# Design review: a minibinder for an HTH crp-type protein

The binder covers a composite surface on an HTH crp-type domain-containing protein from Alphaproteobacteria: an exposed β-strand, the long helix beside it and a helical patch near the C-terminus. The 63-residue minibinder lays two helices against the target's helices and pairs its own short strand with the target's. All structures and binding changes here come from prediction, not measurement.

Target sequence: MSPGEVLRVRWSTFTGLAAEDPEIARYVDDAVAKQTARQAIHMAAVGRFDCRQRVATFLLELALRIGIKAPCGGVEFEMPLRRTDMADYLGLNADTLSRTMSRLRATGLLSHPERHRALVRDFEALTALTPAAQSLMALYGNASSGNASPGRA

Starting binder, the first lead: SLEEAIEKYYSLVQRFFDLLESGSMTPEEFQEVVREMSTAFREIMDAAAEDEDVIFELPLDLQ

In silico complex, binder last:
Amino acid sequence: MSPGEVLRVRWSTFTGLAAEDPEIARYVDDAVAKQTARQAIHMAAVGRFDCRQRVATFLLELALRIGIKAPCGGVEFEMPLRRTDMADYLGLNADTLSRTMSRLRATGLLSHPERHRALVRDFEALTALTPAAQSLMALYGNASSGNASPGRA
Amino acid sequence: SLEEAIEKYYSLVQRFFDLLESGSMTPEEFQEVVREMSTAFREIMDAAAEDEDVIFELPLDLQ
Repeated sequence: MSPGEVLRVRWSTFTGLAAEDPEIARYVDDAVAKQTARQAIHMAAVGRFDCRQRVATFLLELALRIGIKAPCGGVEFEMPLRRTDMADYLGLNADTLSRTMSRLRATGLLSHPERHRALVRDFEALTALTPAAQSLMALYGNASSGNASPGRA
Repeated sequence: SLEEAIEKYYSLVQRFFDLLESGSMTPEEFQEVVREMSTAFREIMDAAAEDEDVIFELPLDLQ
């Protein structure tokens, strides 16, 4: 997903379409639930988490949303935000974000195979750094292997 | 009312924060509190939409 893309629509138009089409109704329900959860986790991060927890939450969300398994292990993904935008999003100044990222790299948890990519070498260790780990995993659950597709519907 | 819907929504958000900080929220508890927050959010949007100026913003996910 591109973080910069937003659909803007009148609520009454959205709900009016949903009233006439069950698939749109389901899409609306799922979209509202996902957005609500995403927003609540973000509010918790900026309101209740320390700087390391905020960065871990952000990285874990990206790993879950757009991560792929790297050939040597770990999870790799594109970093879609400039560092200044990431700092603003997390409510951190740029120096704090930079130091936090450097500490994660120094422990071997995080590396950058290319300038705009991140590799999380130890996914389990990343989940241990944020109180939001279980919530994020529940939100972005994997449907591709062990999860039953709704399947035949 | 709109005010009542907003108060309900934020009380649920505070409960969500408490559950997160407990470190013991199960996937089932997560899904339940998200469902409650989503219902409350819809109530806010429905109440606000009575004047028809309410815009809903949805981040697009690449599937």

Target residues are labelled as such; all others are the binder's.

## Round 1: p.Phe17Ile/p.Ser38Asp/p.Arg42Glu

First-helix Phe17 rests against target Met43, Ala44 and Arg48. In the second helix, Ser38 meets target Ala33, while Arg42 touches target Trp11 and pairs with target Asp29. The trio is expected to reduce affinity sharply, and the complex cannot be modelled reliably. Repulsion between Glu42 and target Asp29 is one possible cause.

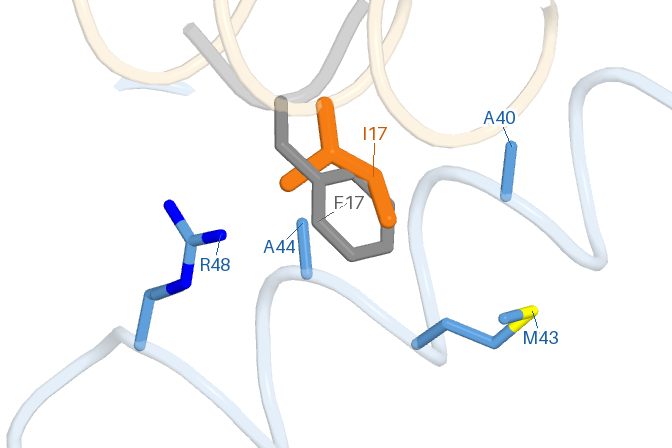
p.Phe17Ile near target Met43, Ala44 and Arg48, with the old side chain gray, the new one orange and target residues blue. Throughout, dashed lines are the polar contacts of just the one model drawn; a bond that most other predictions lack is treated as absent in the text.

## Round 2: p.Leu60Ile/p.Leu62Ile

In the tail, Leu60 contacts target Glu5 and Leu7; Leu62 has no steady partner. Predicted affinity is essentially unchanged, and the current lead stays. Ile60 keeps both contacts and the backbone hydrogen bond to target Glu5, suggesting that either branching pattern fits.

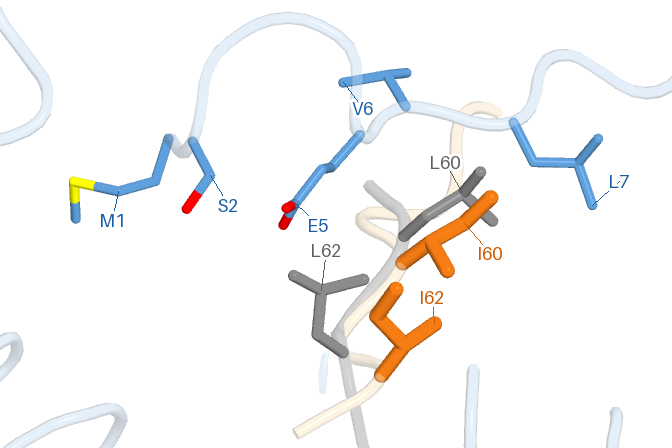
p.Leu60Ile/p.Leu62Ile with target Glu5, Val6 and Leu7.

## Round 3: p.Glu52Lys/p.Phe56Leu/p.Glu57Arg

Loop residue Glu52 grazes target Arg10. On the strand, Phe56 nestles among target Val9, Trp11, Phe14 and Val32, and Glu57 forms a salt bridge with target Arg8. A large reduction in affinity is expected. Leu56 loses side-chain contact with target Val9 and Val32, while Arg57 brings positive charge beside target Arg8. An underfilled pocket and repulsion probably both contribute.

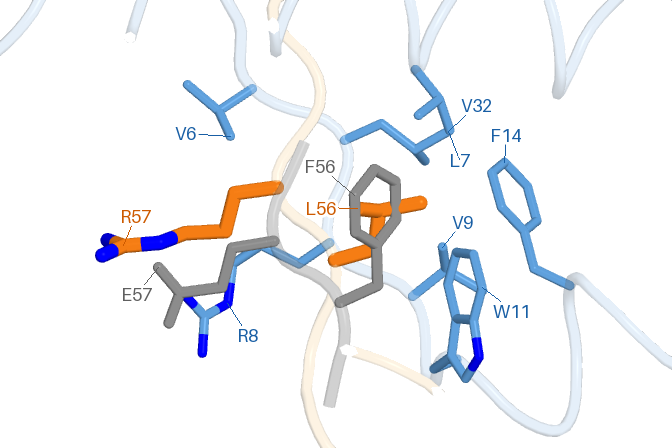
p.Phe56Leu/p.Glu57Arg with target Arg8, Val9, Trp11, Phe14 and Val32.

## Round 4: p.Met37Tyr/p.Val54Met/p.Ile55Met

Second-helix Met37 touches target Thr36 and Ala40. Val54, just before the strand, meets target Trp11, and Ile55 lies along target Arg8, Val9 and Arg10. These substitutions are expected to reduce affinity greatly. With no dependable placement, the cause is uncertain, though tyrosine may crowd the space between helices.

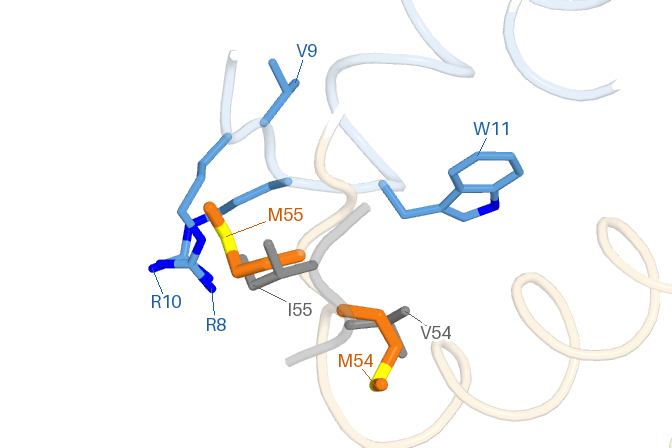
p.Ile55Met/p.Val54Met alongside target Arg8 through Trp11.

## Round 5: p.Asp18Trp/p.Met45Ile/p.Val54Gln

First-helix Asp18 pairs with target Arg48, while second-helix Met45 and loop Val54 flank target Trp11. Expected affinity falls steeply, and the binding geometry is unresolved. Losing a salt bridge while altering the tryptophan's nonpolar cover could explain it.

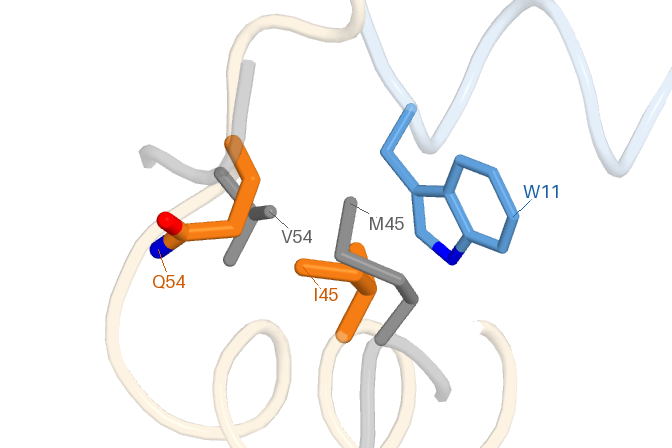
p.Val54Gln/p.Met45Ile around target Trp11.

## Round 6: p.Phe30Tyr/p.Met37Gln/p.Ile55Glu

Second-helix Phe30 covers target Ser135, Ala138 and Leu139; Met37 meets the target's long helix and Ile55 its strand. This set is expected to reduce affinity severely. No trustworthy complex emerges, but polar side chains at 37 and 55 may sacrifice hydrophobic contact.

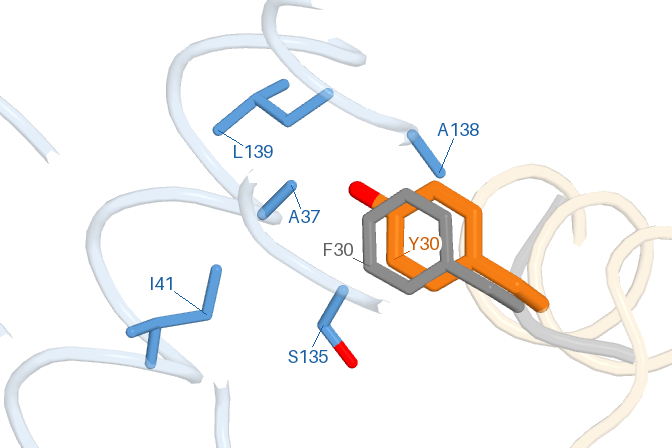
p.Phe30Tyr near target Ser135, Ala138 and Leu139.

## Round 7: p.Val34Ala/p.Glu52Ser/p.Leu58Phe

Second-helix Val34 contacts target Ala33 and Ala37, Glu52 skims target Arg10, and strand residue Leu58 reaches target Tyr27 and Ala31. Together the changes are expected to reduce affinity. Phe58 finds target Leu7, Phe14 and Tyr27, but Ala34 only brushes target Thr36. Looser helix packing may outweigh the ring's new contacts.

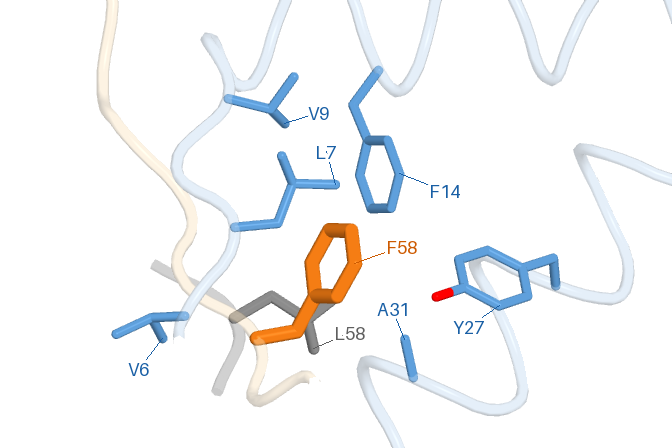
p.Leu58Phe among target Leu7, Phe14, Tyr27 and Ala31.

## Round 8: p.Glu21Trp/p.Val54Met/p.Asp61Ile

First-helix Glu21 pairs with target Arg48, Val54 rests on target Trp11, and tail residue Asp61 has no steady partner. Affinity is expected to drop substantially. Trp21 touches target Arg48 and Phe49, and Ile61 reaches target Met1. However, Met54 keeps only its backbone bond to target Trp11, Gln14 releases target Arg48, and Leu58 leaves target Tyr27. These scattered losses suggest a poorer overall fit.

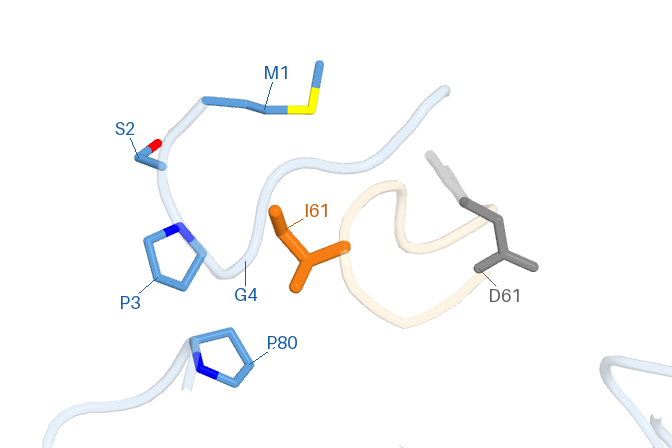
p.Asp61Ile near target Met1, Ser2 and Pro3, with the old binder overlaid on the new pose.

## Round 9: p.Phe17Leu/p.Glu21Gln/p.Phe41Ser

Phe17 spans target Met43, Ala44 and Arg48, Glu21 pairs with that arginine, and second-helix Phe41 covers target Val32. The expected result is much reduced affinity. Leu17 misses target Met43, Gln21 makes only glancing contacts, and Ser41 loses target Val32. Both helices probably give up useful hydrophobic burial.

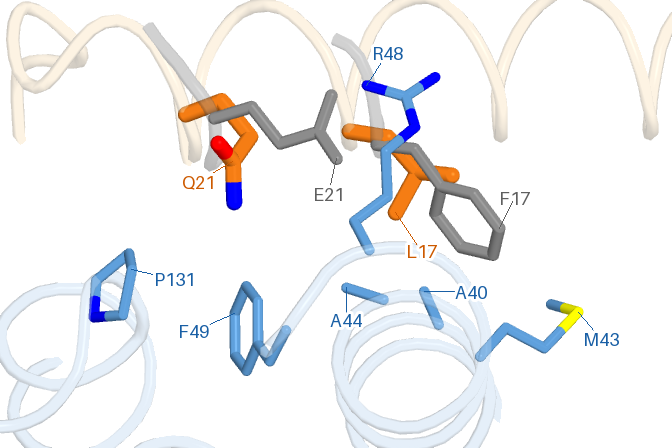
p.Phe17Leu/p.Glu21Gln with target Met43, Ala44, Arg48 and Phe49.

## Round 10: p.Phe17Ile/p.Phe30Tyr

Phe17 sits by target Met43, Ala44 and Arg48, and Phe30 by target Ser135, Ala138 and Leu139. The pair is expected to enhance affinity and becomes the current lead. Ile17 retains its partners, Tyr30 keeps target Ser135 and Ala138, and Tyr9 gains target Thr36. These small shifts do not clearly explain the gain. Both substitutions appeared in rounds 1 and 6, so their companions likely caused those losses.

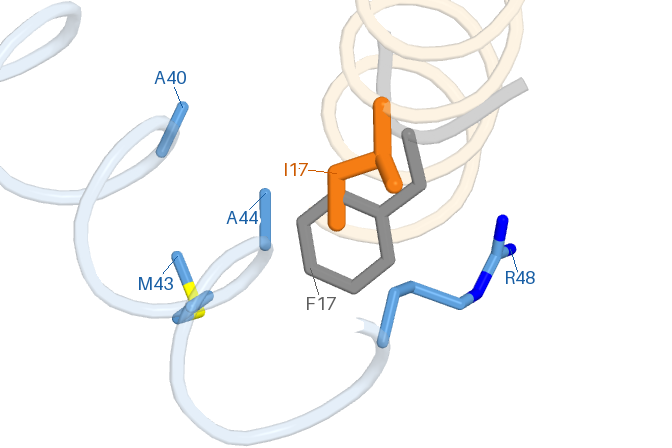
p.Phe17Ile beside target Ala40, Met43, Ala44 and Arg48.

## Round 11: p.Val54Pro/p.Phe56Tyr/p.Pro59Asp

Val54 touches target Trp11, Phe56 fills the neighbouring pocket, and Pro59 ends the strand against target Gln35. This combination is expected to enhance affinity and is carried forward into the current lead. Pro54 preserves the tryptophan contacts, and Tyr56 hydrogen-bonds to target Gln35. Asp59 adds a backbone bond to that glutamine and a salt bridge to target Arg38, while Asp53 bonds to target Arg10. Added polar pairing and a stiffer loop may both help.

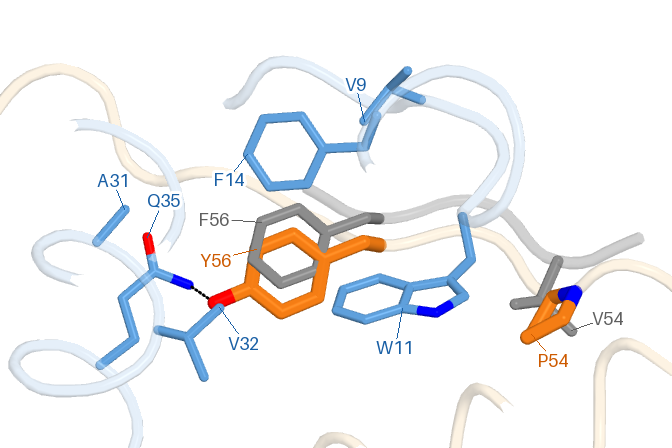
p.Phe56Tyr/p.Val54Pro with target Trp11, Phe14, Val32 and Gln35.

## Round 12: p.Leu20Ile/p.Leu58Ala/p.Asp59Asn

First-helix Leu20 now contacts target Phe49, Pro131, Ala132 and Ser135. Leu58 meets target Leu7 and Tyr27, and Asp59 pairs with target Arg38. Modelled affinity is greatly reduced. Ile20 shifts toward target Ile41 and Ala44, Ala58 keeps only its backbone bond, and neutral Asn59 loses the salt bridge. Leu62 also leaves its partners, suggesting that the strand's far end loosens.

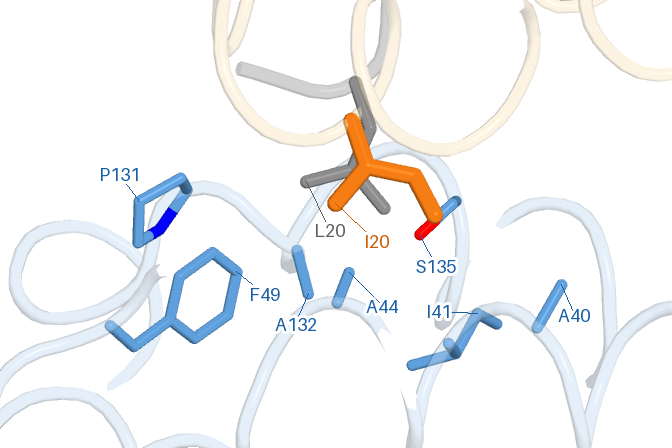
p.Leu20Ile among target Ile41, Ala44, Phe49 and Ala132.

## Round 13: p.Met25Phe/p.Arg42Ala/p.Tyr56Ala

Between the helices, Met25 grazes target Gln134 and Ser135. Arg42 pairs with target Asp29, and Tyr56 occupies the pocket beside the strand. These changes are expected to reduce affinity markedly. Phe25 settles against its neighbours, but Ala42 loses the salt bridge and Ala56 cannot reach target Val32 or Gln35. Peripheral contact apparently cannot offset the central losses.

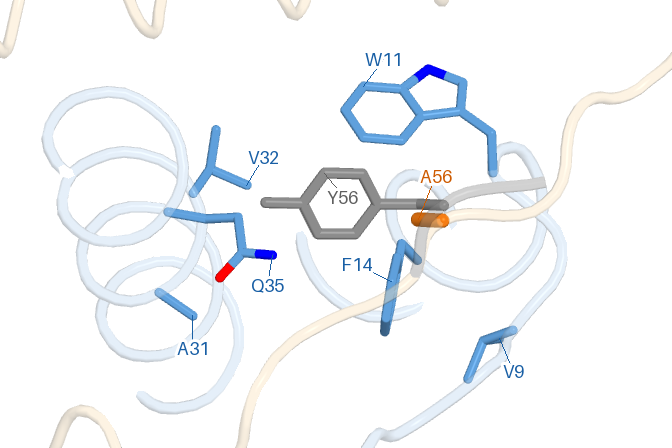
p.Tyr56Ala with target Trp11, Phe14, Val32 and Gln35.

## Round 14: p.Val34Ser/p.Ile55Asp/p.Leu58Tyr

Val34 meets target Ala33 and Ala37, Ile55 lies across target Arg8 and Arg10, and Leu58 touches target Leu7 and Tyr27. A steep fall in affinity is expected. Ser34 makes only faint contacts, and Asp55 keeps just target Arg10. The strand slips register: Tyr58 takes over Tyr56's pocket, and Tyr56 bonds to the backbone of target Trp11. The new tyrosine may compete for that pocket.

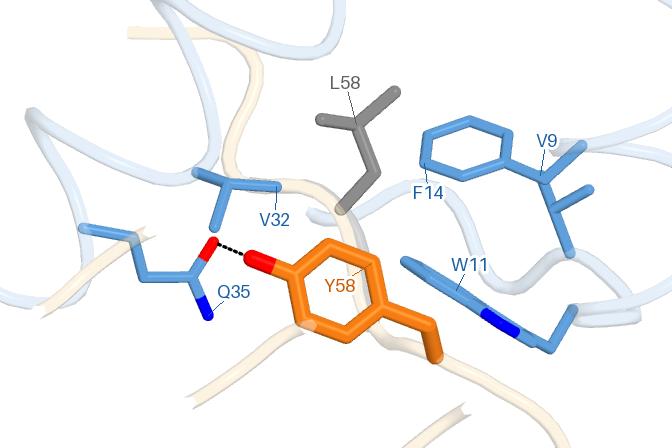
p.Leu58Tyr near target Val9, Trp11, Phe14 and Val32, with the old binder overlaid on the new pose.

## Round 15: p.Ile55Tyr/p.Leu60Asn/p.Leu62Trp

Ile55 rests on target Arg8 and Arg10, and Leu60 on target Glu5 and Leu7. Leu62 now lies among target Lys34, Gln35, Arg38 and Tyr140. The set is expected to reduce affinity. Tyr55 adds a hydrogen bond to target Arg10, but Asn60 loses target Leu7 and Trp62 moves to target Glu61 and Arg65. Displacing the tail's hydrophobic anchors is a plausible cost.

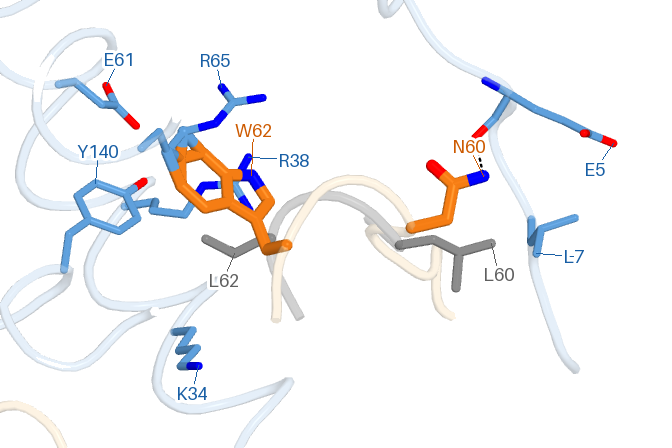
p.Leu62Trp/p.Leu60Asn with target Glu5, Leu7, Arg38, Glu61 and Arg65.

## Round 16: p.Glu21Ala/p.Tyr56Phe

Glu21 forms a salt bridge with target Arg48, and Tyr56 hydrogen-bonds to target Gln35. Expected affinity holds about level, leaving the current lead in place. Ala21 still touches the arginine and Phe56 fills the pocket, so both polar links appear dispensable, although offsetting effects remain possible.

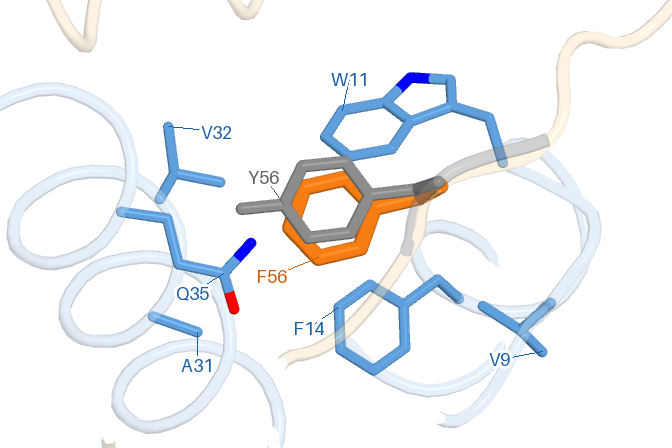
p.Tyr56Phe among target Val9, Trp11, Phe14, Val32 and Gln35.

## Round 17: p.Met25Glu/p.Tyr56Ile/p.Asp59Glu

Met25 skims target Gln134 and Ser135, Tyr56 fills its pocket, and Asp59 engages target Gln35 and Arg38. The trio is expected to reduce affinity heavily. Glu59 keeps the salt bridge but loses target Gln35, and Ile56 misses target Phe14 and Val32. Leu20 also loses contacts, perhaps disturbed by nearby Glu25. Again, a nonaromatic residue seems to underfill the pocket.

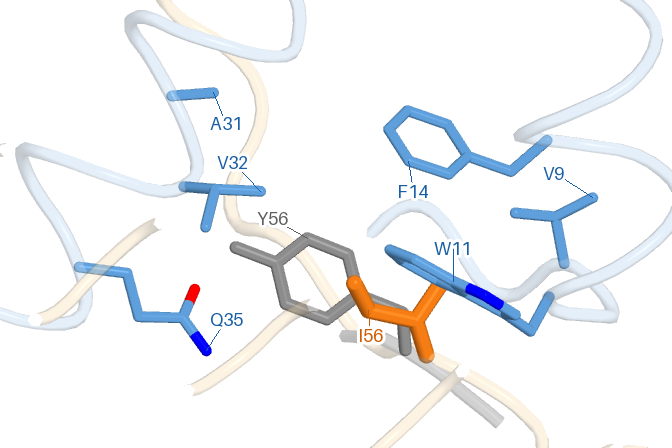
p.Tyr56Ile with target Val9, Trp11, Phe14 and Val32.

## What this target wants from a binder

The best design is the round 11 lead, carrying p.Phe17Ile/p.Phe30Tyr/p.Val54Pro/p.Phe56Tyr/p.Pro59Asp. Its interface is confidently modelled, and its predicted affinity is far above the starting binder's.

Final binder: SLEEAIEKYYSLVQRFIDLLESGSMTPEEYQEVVREMSTAFREIMDAAAEDEDPIYELDLDLQ

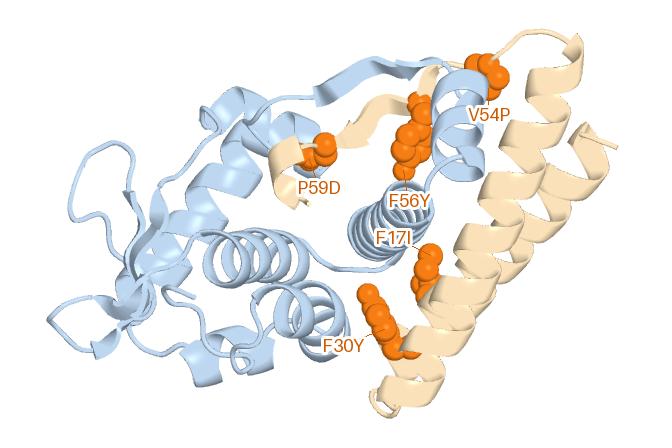
The final complex, with the target pale blue, the binder pale orange and side chains that differ from the start as orange spheres.

The predictions favor a strand paired in register with the target's, with phenylalanine or tyrosine at binder position 56 against target Trp11, Phe14 and Val32. Around it, they favor compact Pro54, nonpolar Ile55, Leu58 and aliphatic side chains at 60 and 62. On the helices, they favor Ile17 and Tyr30 together, with hydrophobic Leu20, Val34, Met37, Phe41 and Met45 retained.

The favored charges complement the target: Asp18, Glu57 and Asp59 face target Arg48, Arg8 and Arg38, while Arg42 faces target Asp29. Glu21 appears more negotiable.

The predictions argue against reversing those charges, placing a nonaromatic residue at 56 or an aromatic one at 58, and shrinking the second helix's hydrophobic contacts or making them polar. Because every round combines substitutions, these single-position preferences remain inferences.